# Nanobody design review: a Sphingobium sigma factor domain protein

The target is the RNA polymerase sigma factor 70 region 4 type 2 domain-containing protein from Sphingobium.

Target sequence: MTHDPHAAARQRYRAALAGLPAIPRIVFLLHSLDCLNYEQIAFRIGEDVGAVERHFATALKHLVREIDGPSQ

Starting nanobody, numbered sequentially: EVQLLESGGGLVQPGGSLRLSCAASGFTSEYQLDYWVRQAPGKGPEWVSTISVLRGTTYYADSVKGRFTISRDNSKNTLYLQMNSLRAEDTAVYYCAKLLLIGAGNASHYRGQGTLVTVSS

This is the structural model for those sequences.
């Protein structure tokens, strides 16, 4: 029987993403996976670059708390 | 399999400096975030700083901005955290970690054993 050794980490990451408010989640994905810079993201979501930076920081804080926190 | 080993912790007086290192082995990825997380006694994990390996951009929590600097040495596969102007509230176990982003909804996570930093008179 094949077991995925990363399944728990993947589940925690998915749960953490789902727990983010929509805008920080979108900003995190656009910046980290689609490699858009803050100006490109700001244009897409109709906000200034400073707001995009705060959304990304919000996402990082949340992801670390959920992924690096105690298991429940 | 990825292994991470932190070093450089110790006892330091307020206002002092320390440099933490995180030696990494056994990994590859173009989409990875290297970061430091700390955990003070009786508190949950607190994000400290992140560096995007692909872009080289750095991100800091407000509590450490201007005092801490994250960096990488790609030739040594080592992550660093330079900590200046240390305060008592910086006392914690510091962990380095990697989040390897494989896709939307898919990632691998690795974390070291931690290194203790004590800021006290």
């Amino acid at each position: 029987m094949t077991h995925d050794p990363h399944a728990a980490a993947r589940q925690r990451y998915r749960a953490a993403l789902a727990g983010l408010p929509a805008i920080p989640r979108i900003v995190f994905l656009l910046h980290s996976l689609d490699c858009l810079n803050y100006e490109q993201i700001a244009f897409r979501i109709g906000e200034d670059v400073g707001a995009v930076e705060r959304h990304f920081a919000t996402a990082l804080k949340h992801l670390v708390r959920e992924i690096d926190g105690p298991s429940q | 399999e990825v292994q991470l080993l932190e070093s450089g912790g110790g006892l330091v007086q307020p206002g002092g400096s320390l440099r933490l290192s995180c030696a990494a082995s056994g990994f590859t990825s173009e989409y990875q975030l290297d970061y430091w997380v700390r955990q003070a006694p009786g508190k949950g994990p607190e994000w400290v700083s992140t560096i995007s390996v692909l872009r080289g951009t750095t991100y800091y929590a407000d509590s450490v901005k201007g005092r801490f600097t994250i960096s990488r040495d790609n030739s040594k596969n080592t992550l660093y955290l330079q900590m200046n102007s240390l305060r008592a509230e910086d006392t914690a176990v510091y962990y380095c970690a990697k989040l390897l982003l494989i896709g939307a909804g898919n990632a691998s996570h690795y974390r070291g054993q931690g290194t203790l930093v004590t800021v006290s008179s």

All structures and binding outcomes here are computed predictions, and none has been measured.

## 1. Leu54Arg + Tyr59Asp

With Leu54Arg + Tyr59Asp in place, the binder is predicted to outperform the starting design and becomes the incumbent. In CDR2, Arg54 rests against target Cys35, which leucine only grazes. Position 59 trades target His31 and Leu60 for a hydrogen bond to Tyr38, while binder Thr57 gains packing nearby. These gains may outweigh placing Asp59 near the target's like-charged Glu53.

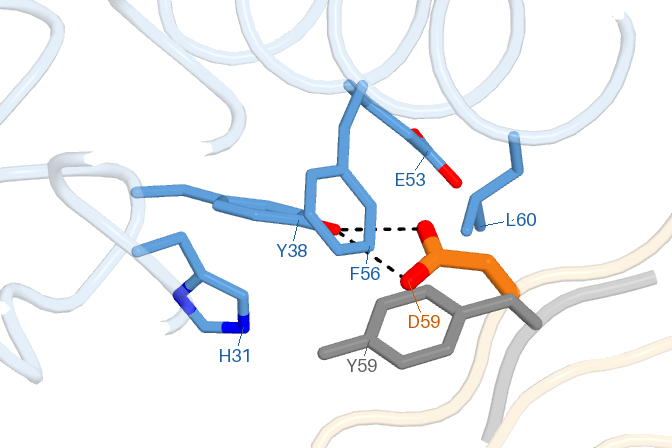
Tyr59Asp (old side chain gray, new orange) with target His31, Tyr38, Glu53, Phe56 and Leu60 (blue). Only one of the repeated predictions is pictured each time, with dashes for its possible hydrogen bonds; a bond that most other predictions lack is treated as absent in the text.

## 2. Asp59Tyr + His109Arg

With Asp59Tyr + His109Arg, the modelled complex seems more loosely bound, so the incumbent stays. Arg109 in CDR3 forms a salt bridge with target Asp68, but binder residues 57 and 59 both lose target Tyr38, which may cost more.

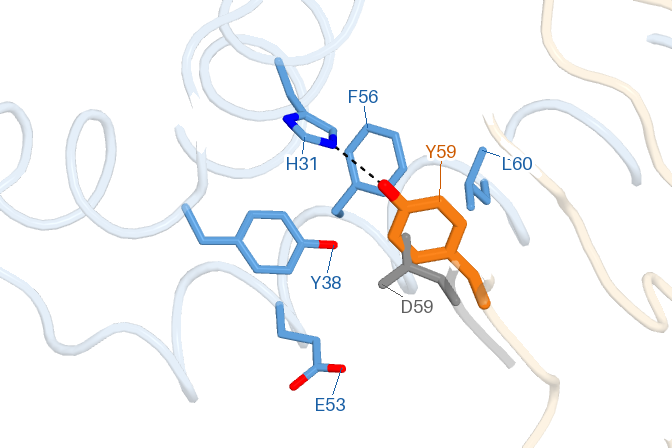
Asp59Tyr with target His31, Tyr38 and Phe56.

## 3. Ala104Arg + Asn106Asp

The takeaway for Ala104Arg + Asn106Asp is that predicted binding improves greatly, and both CDR3 swaps carry forward. Arg104 forms a salt bridge with target Asp34 and extends its packing to Leu33, while Asp106 pairs with target Arg14. Matching opposite charges plausibly explains the joint gain.

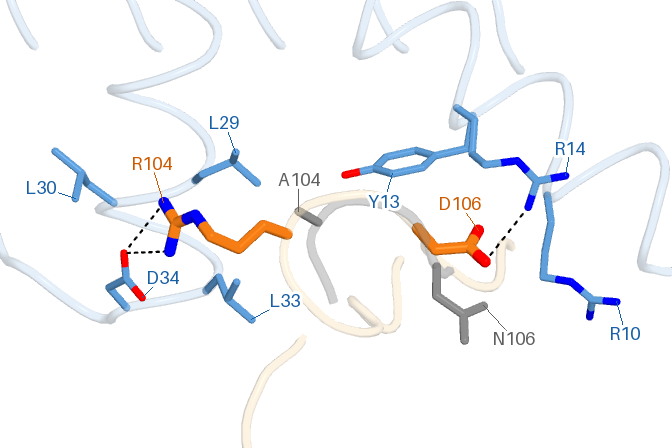
Ala104Arg + Asn106Asp with target Arg10, Arg14, Leu29, Leu33 and Asp34.

## 4. Arg55Tyr + Asp106Leu

The complex bearing Arg55Tyr + Asp106Leu is predicted to be far looser than the incumbent's, and is dropped. Tyr55 in CDR2 keeps the hydrogen bond to target Cys35's backbone but loses Leu36 and Asn37. Nonpolar Leu106 cannot replace the salt bridge to target Arg14.

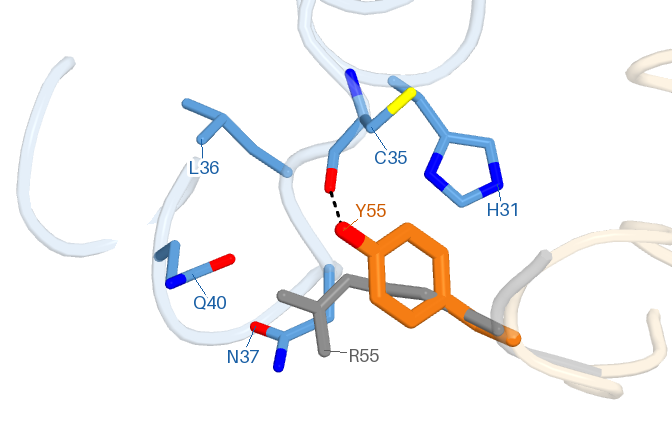
Arg55Tyr with target Cys35, Leu36 and Asn37.

## 5. Tyr31Phe + Tyr35Gly + Gly103Glu + Arg104Asn

With Tyr31Phe + Tyr35Gly + Gly103Glu + Arg104Asn, the binder is predicted to fall far short of the incumbent. It cannot be placed reliably on the target, so its contacts are unknown. Removing the CDR1 ring that meets target Val64, and the charge that pairs with target Asp34, could both contribute.

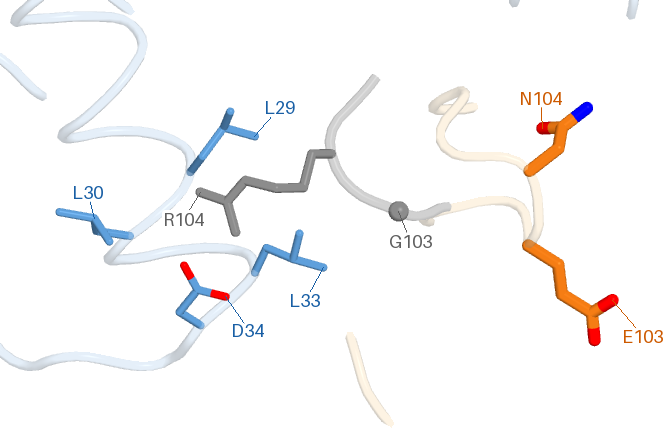
Arg104Asn + Gly103Glu, laid onto the incumbent's pose, with target Leu29, Leu33 and Asp34.

## 6. Thr50Ile + Arg55Met

With Thr50Ile + Arg55Met, the modelled complex seems much more loosely bound, and neither swap stays. The larger Ile50 in CDR2 shifts from target Phe56 to Leu60. Met55 still touches target Cys35 but gives up the backbone hydrogen bond and arginine's reach along that loop.

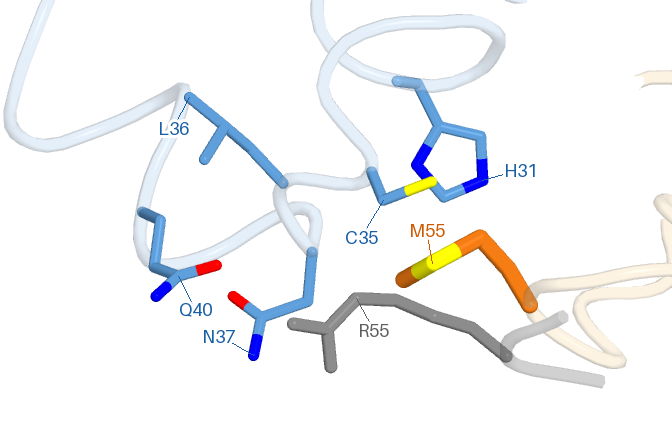
Arg55Met with target Cys35, Leu36 and Asn37.

## 7. Arg54Leu + His109Ser

For Arg54Leu + His109Ser, predicted binding deteriorates sharply, and the incumbent stands. The swaps remove side chains that rest on target Cys35 and Ile67 and hydrogen-bond to Asp68. The variant's placement is too uncertain to show what replaces those contacts.

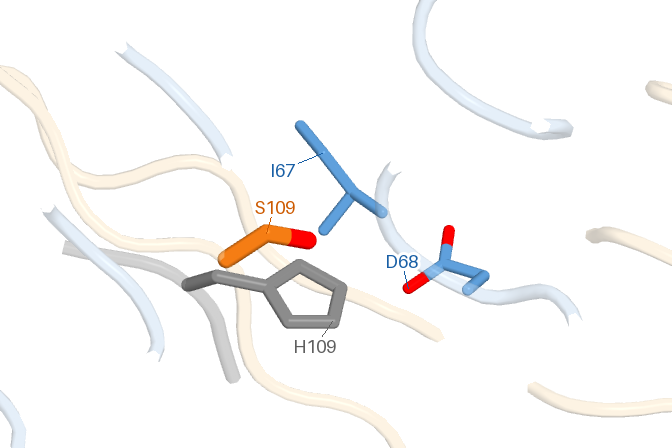
His109Ser with target Ile67 and Asp68.

## 8. Arg55Leu + Arg104Leu + Gly105Tyr + Ser108Leu

The complex bearing Arg55Leu + Arg104Leu + Gly105Tyr + Ser108Leu is predicted to be tighter, making this the new incumbent. Where glycine only skims the surface, Tyr105 lies against target Arg14, Leu17, Ala18 and Arg25 and hydrogen-bonds to both arginines. Leu108 adds packing against target His6 and Arg10, and binder Asp106 now pairs with that arginine.

This broader CDR3 coverage of the target's helices may compensate for Leu55 losing the hydrogen bond to target Cys35 and Leu104 losing the salt bridge to target Asp34.

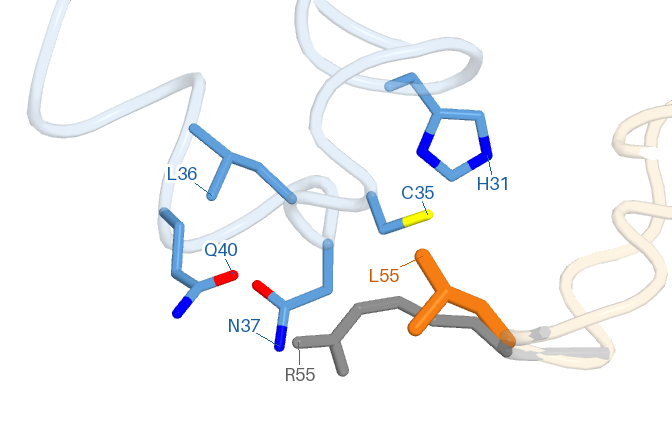
Arg55Leu with target Cys35, Leu36 and Asn37.

## 9. Asp106Ser + His109Gln

With Asp106Ser + His109Gln in place, the binder is expected to underperform the incumbent. Neutral Ser106 loses the salt bridge to target Arg10. Gln109 preserves the hydrogen bond to target Asp68 but not the packing against Ile67, suggesting that histidine's ring has a role too.

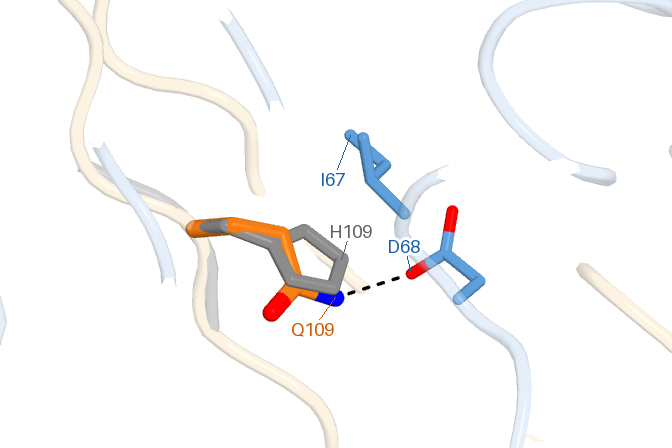
His109Gln with target Ile67 and Asp68.

## 10. Leu33Phe + Leu104Ile

With Leu33Phe + Leu104Ile, the modelled complex seems looser and is set aside. Phe33 in CDR1 leaves target Ser32 and reaches Phe56, which binder Thr50 no longer touches. Although Ile104 gains packing against target Leu33, the bulkier ring may merely redistribute contact.

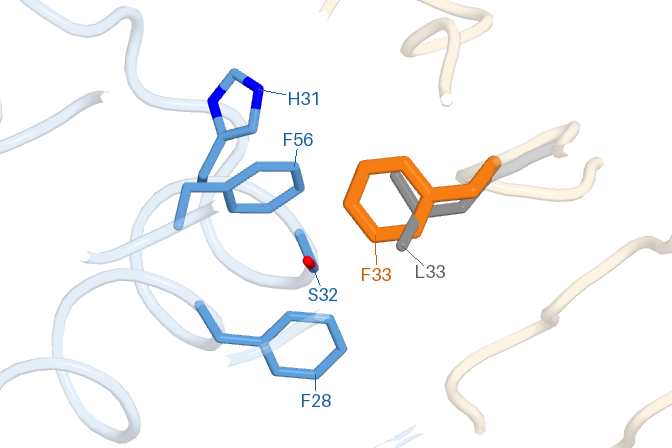
Leu33Phe with target Phe28, Ser32 and Phe56.

## 11. Leu55Tyr + Gly103Leu

The takeaway for Leu55Tyr + Gly103Leu is weaker predicted binding, so the incumbent remains. Tyr55 hydrogen-bonds to target Cys35's backbone and reaches Leu36, while Leu103, like glycine, only brushes target Leu33. These contacts do not explain the decline.

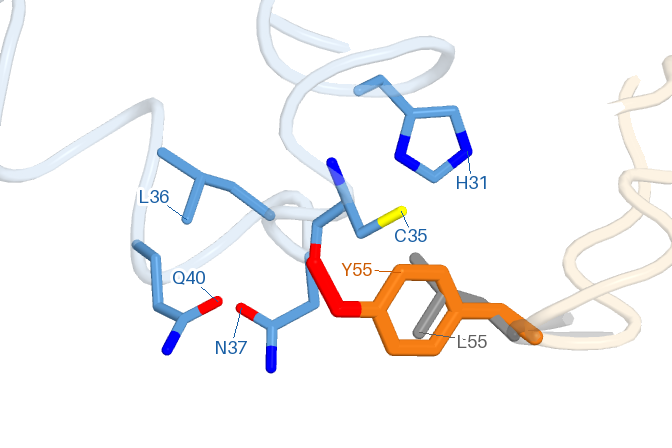
Leu55Tyr with target Cys35, Leu36 and Asn37.

## 12. Arg54Ser + Leu55Val

The complex bearing Arg54Ser + Leu55Val is predicted to be about as tight as with the incumbent, which is retained. Ser54 largely withdraws from target Cys35, but Val55 adds target His31 and Asn37, and binder Ser52 hydrogen-bonds to that histidine. The changes may cancel out.

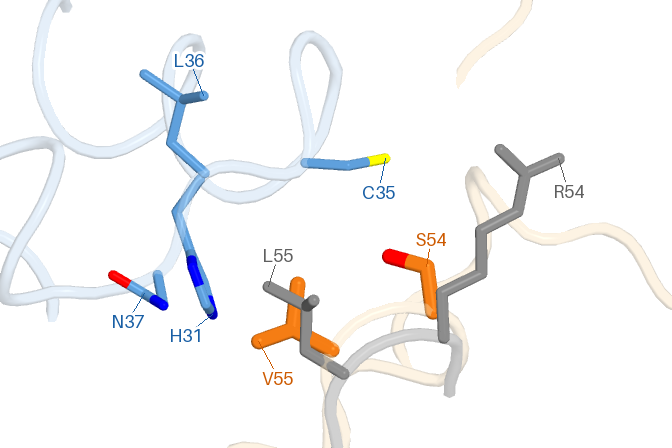
Leu55Val + Arg54Ser with target His31, Cys35 and Asn37.

## 13. Leu55Gly + Leu104Arg

With Leu55Gly + Leu104Arg, the binder is predicted to trail the incumbent. Arg104 restores the salt bridge to target Asp34, but Gly55 has no lasting contact. Lost packing against target Cys35, or a more flexible CDR2, may outweigh the recovered charge pair.

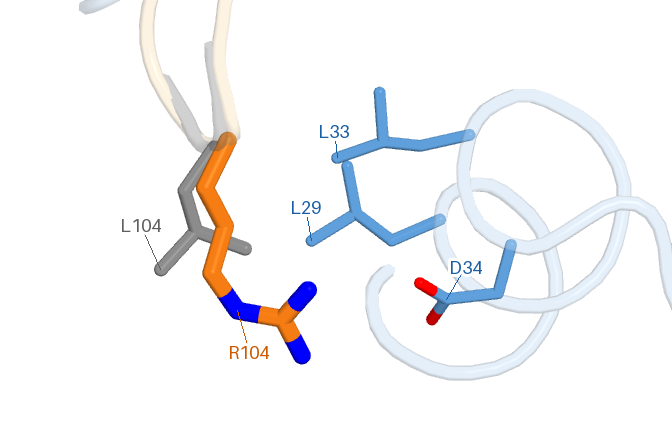
Leu104Arg with target Leu29, Leu33 and Asp34.

## 14. Leu33Val + Leu55Val + Ile102Pro + Tyr110Lys

With Leu33Val + Leu55Val + Ile102Pro + Tyr110Lys, the modelled complex seems far more loosely bound and is dropped. The shorter Val33 loses target Phe28, Lys110 scarcely reaches target His6, and Pro102 may distort CDR3. Val55 repeats its contacts from variant 12, so suspicion falls mainly on the other swaps.

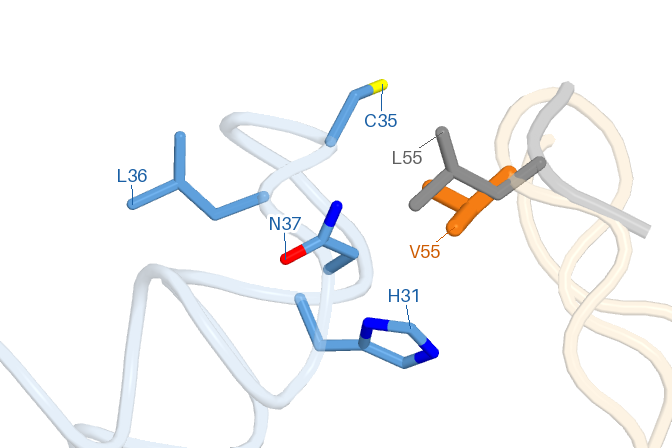
Leu55Val with target His31, Cys35 and Asn37.

## 15. Tyr35Glu + Asp59Pro + Ala107Ser + Leu108Trp

For Tyr35Glu + Asp59Pro + Ala107Ser + Leu108Trp, predicted binding deteriorates greatly, leaving the incumbent in place. Glu35 loses tyrosine's packing and its hydrogen bond to target Asp68, Pro59 loses target Tyr38, and Trp108 loses target Arg10. Ser107 still meets target Tyr13. The damage is probably spread across several sites.

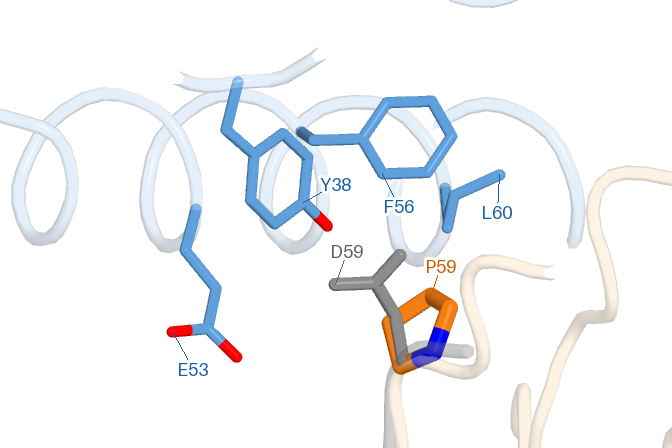
Asp59Pro with target Tyr38, Phe56 and Leu60.

## 16. Asp59Glu + Leu108Asp

The complex bearing Asp59Glu + Leu108Asp is predicted to be looser than the incumbent's. Glu59 keeps the hydrogen bond to target Tyr38 but now presses against negatively charged Glu53. Asp108 exchanges leucine's packing for a salt bridge to target Arg10, which binder Asp106 loses, so the new pairing probably adds little.

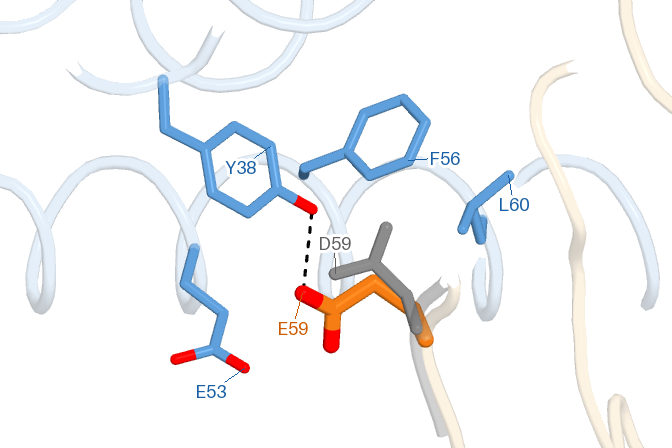
Asp59Glu with target Tyr38, Glu53 and Phe56.

## The resulting design and what the target wants

Variant 8 is the best overall and is predicted to bind far better than the start. It carries Leu54Arg + Arg55Leu + Tyr59Asp + Ala104Leu + Gly105Tyr + Asn106Asp + Ser108Leu.

Final sequence: EVQLLESGGGLVQPGGSLRLSCAASGFTSEYQLDYWVRQAPGKGPEWVSTISVRLGTTDYADSVKGRFTISRDNSKNTLYLQMNSLRAEDTAVYYCAKLLLIGLYDALHYRGQGTLVTVSS

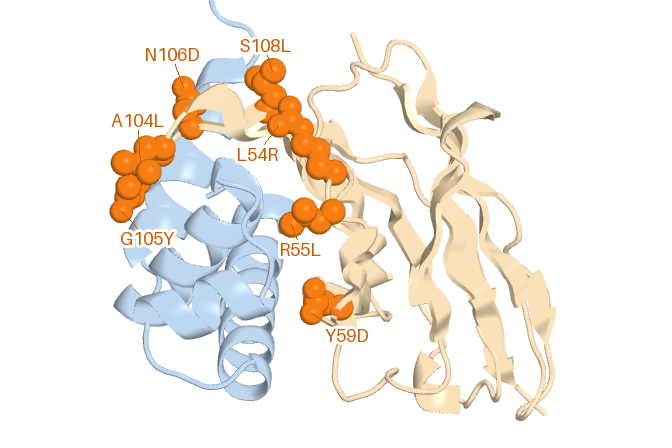
The final complex, with the target pale blue, the binder pale orange and the changed side chains as orange spheres.

Every variant combines swaps, so preferences at single positions are inferences. In CDR3, the predictions favor broad packing with one well-placed acid: Tyr105 against the target's helices, Leu108 on target His6 and Arg10, and Asp106 near target Arg10 and Arg14. They also favor keeping binder Tyr35 and His109, rings that both pack and hydrogen-bond around target Val64, Ile67 and Asp68.

In CDR2, they favor a short hydrogen-bond acceptor, Asp59, facing target Tyr38. Position 55 accommodates leucine or valine against target Cys35, and position 104 need not be charged. Binder Leu33 and Leu101 supply nonpolar contact with target Phe28. Framework Val37, Pro45 and Trp47 cover the target's C-terminal helix, though no variant tests them.

The predictions argue against stripping the side chain from binder position 35 or 55, resizing Leu33, lengthening Asp59 toward target Glu53, neutralizing Asp106, or giving up established packing just to add a salt bridge.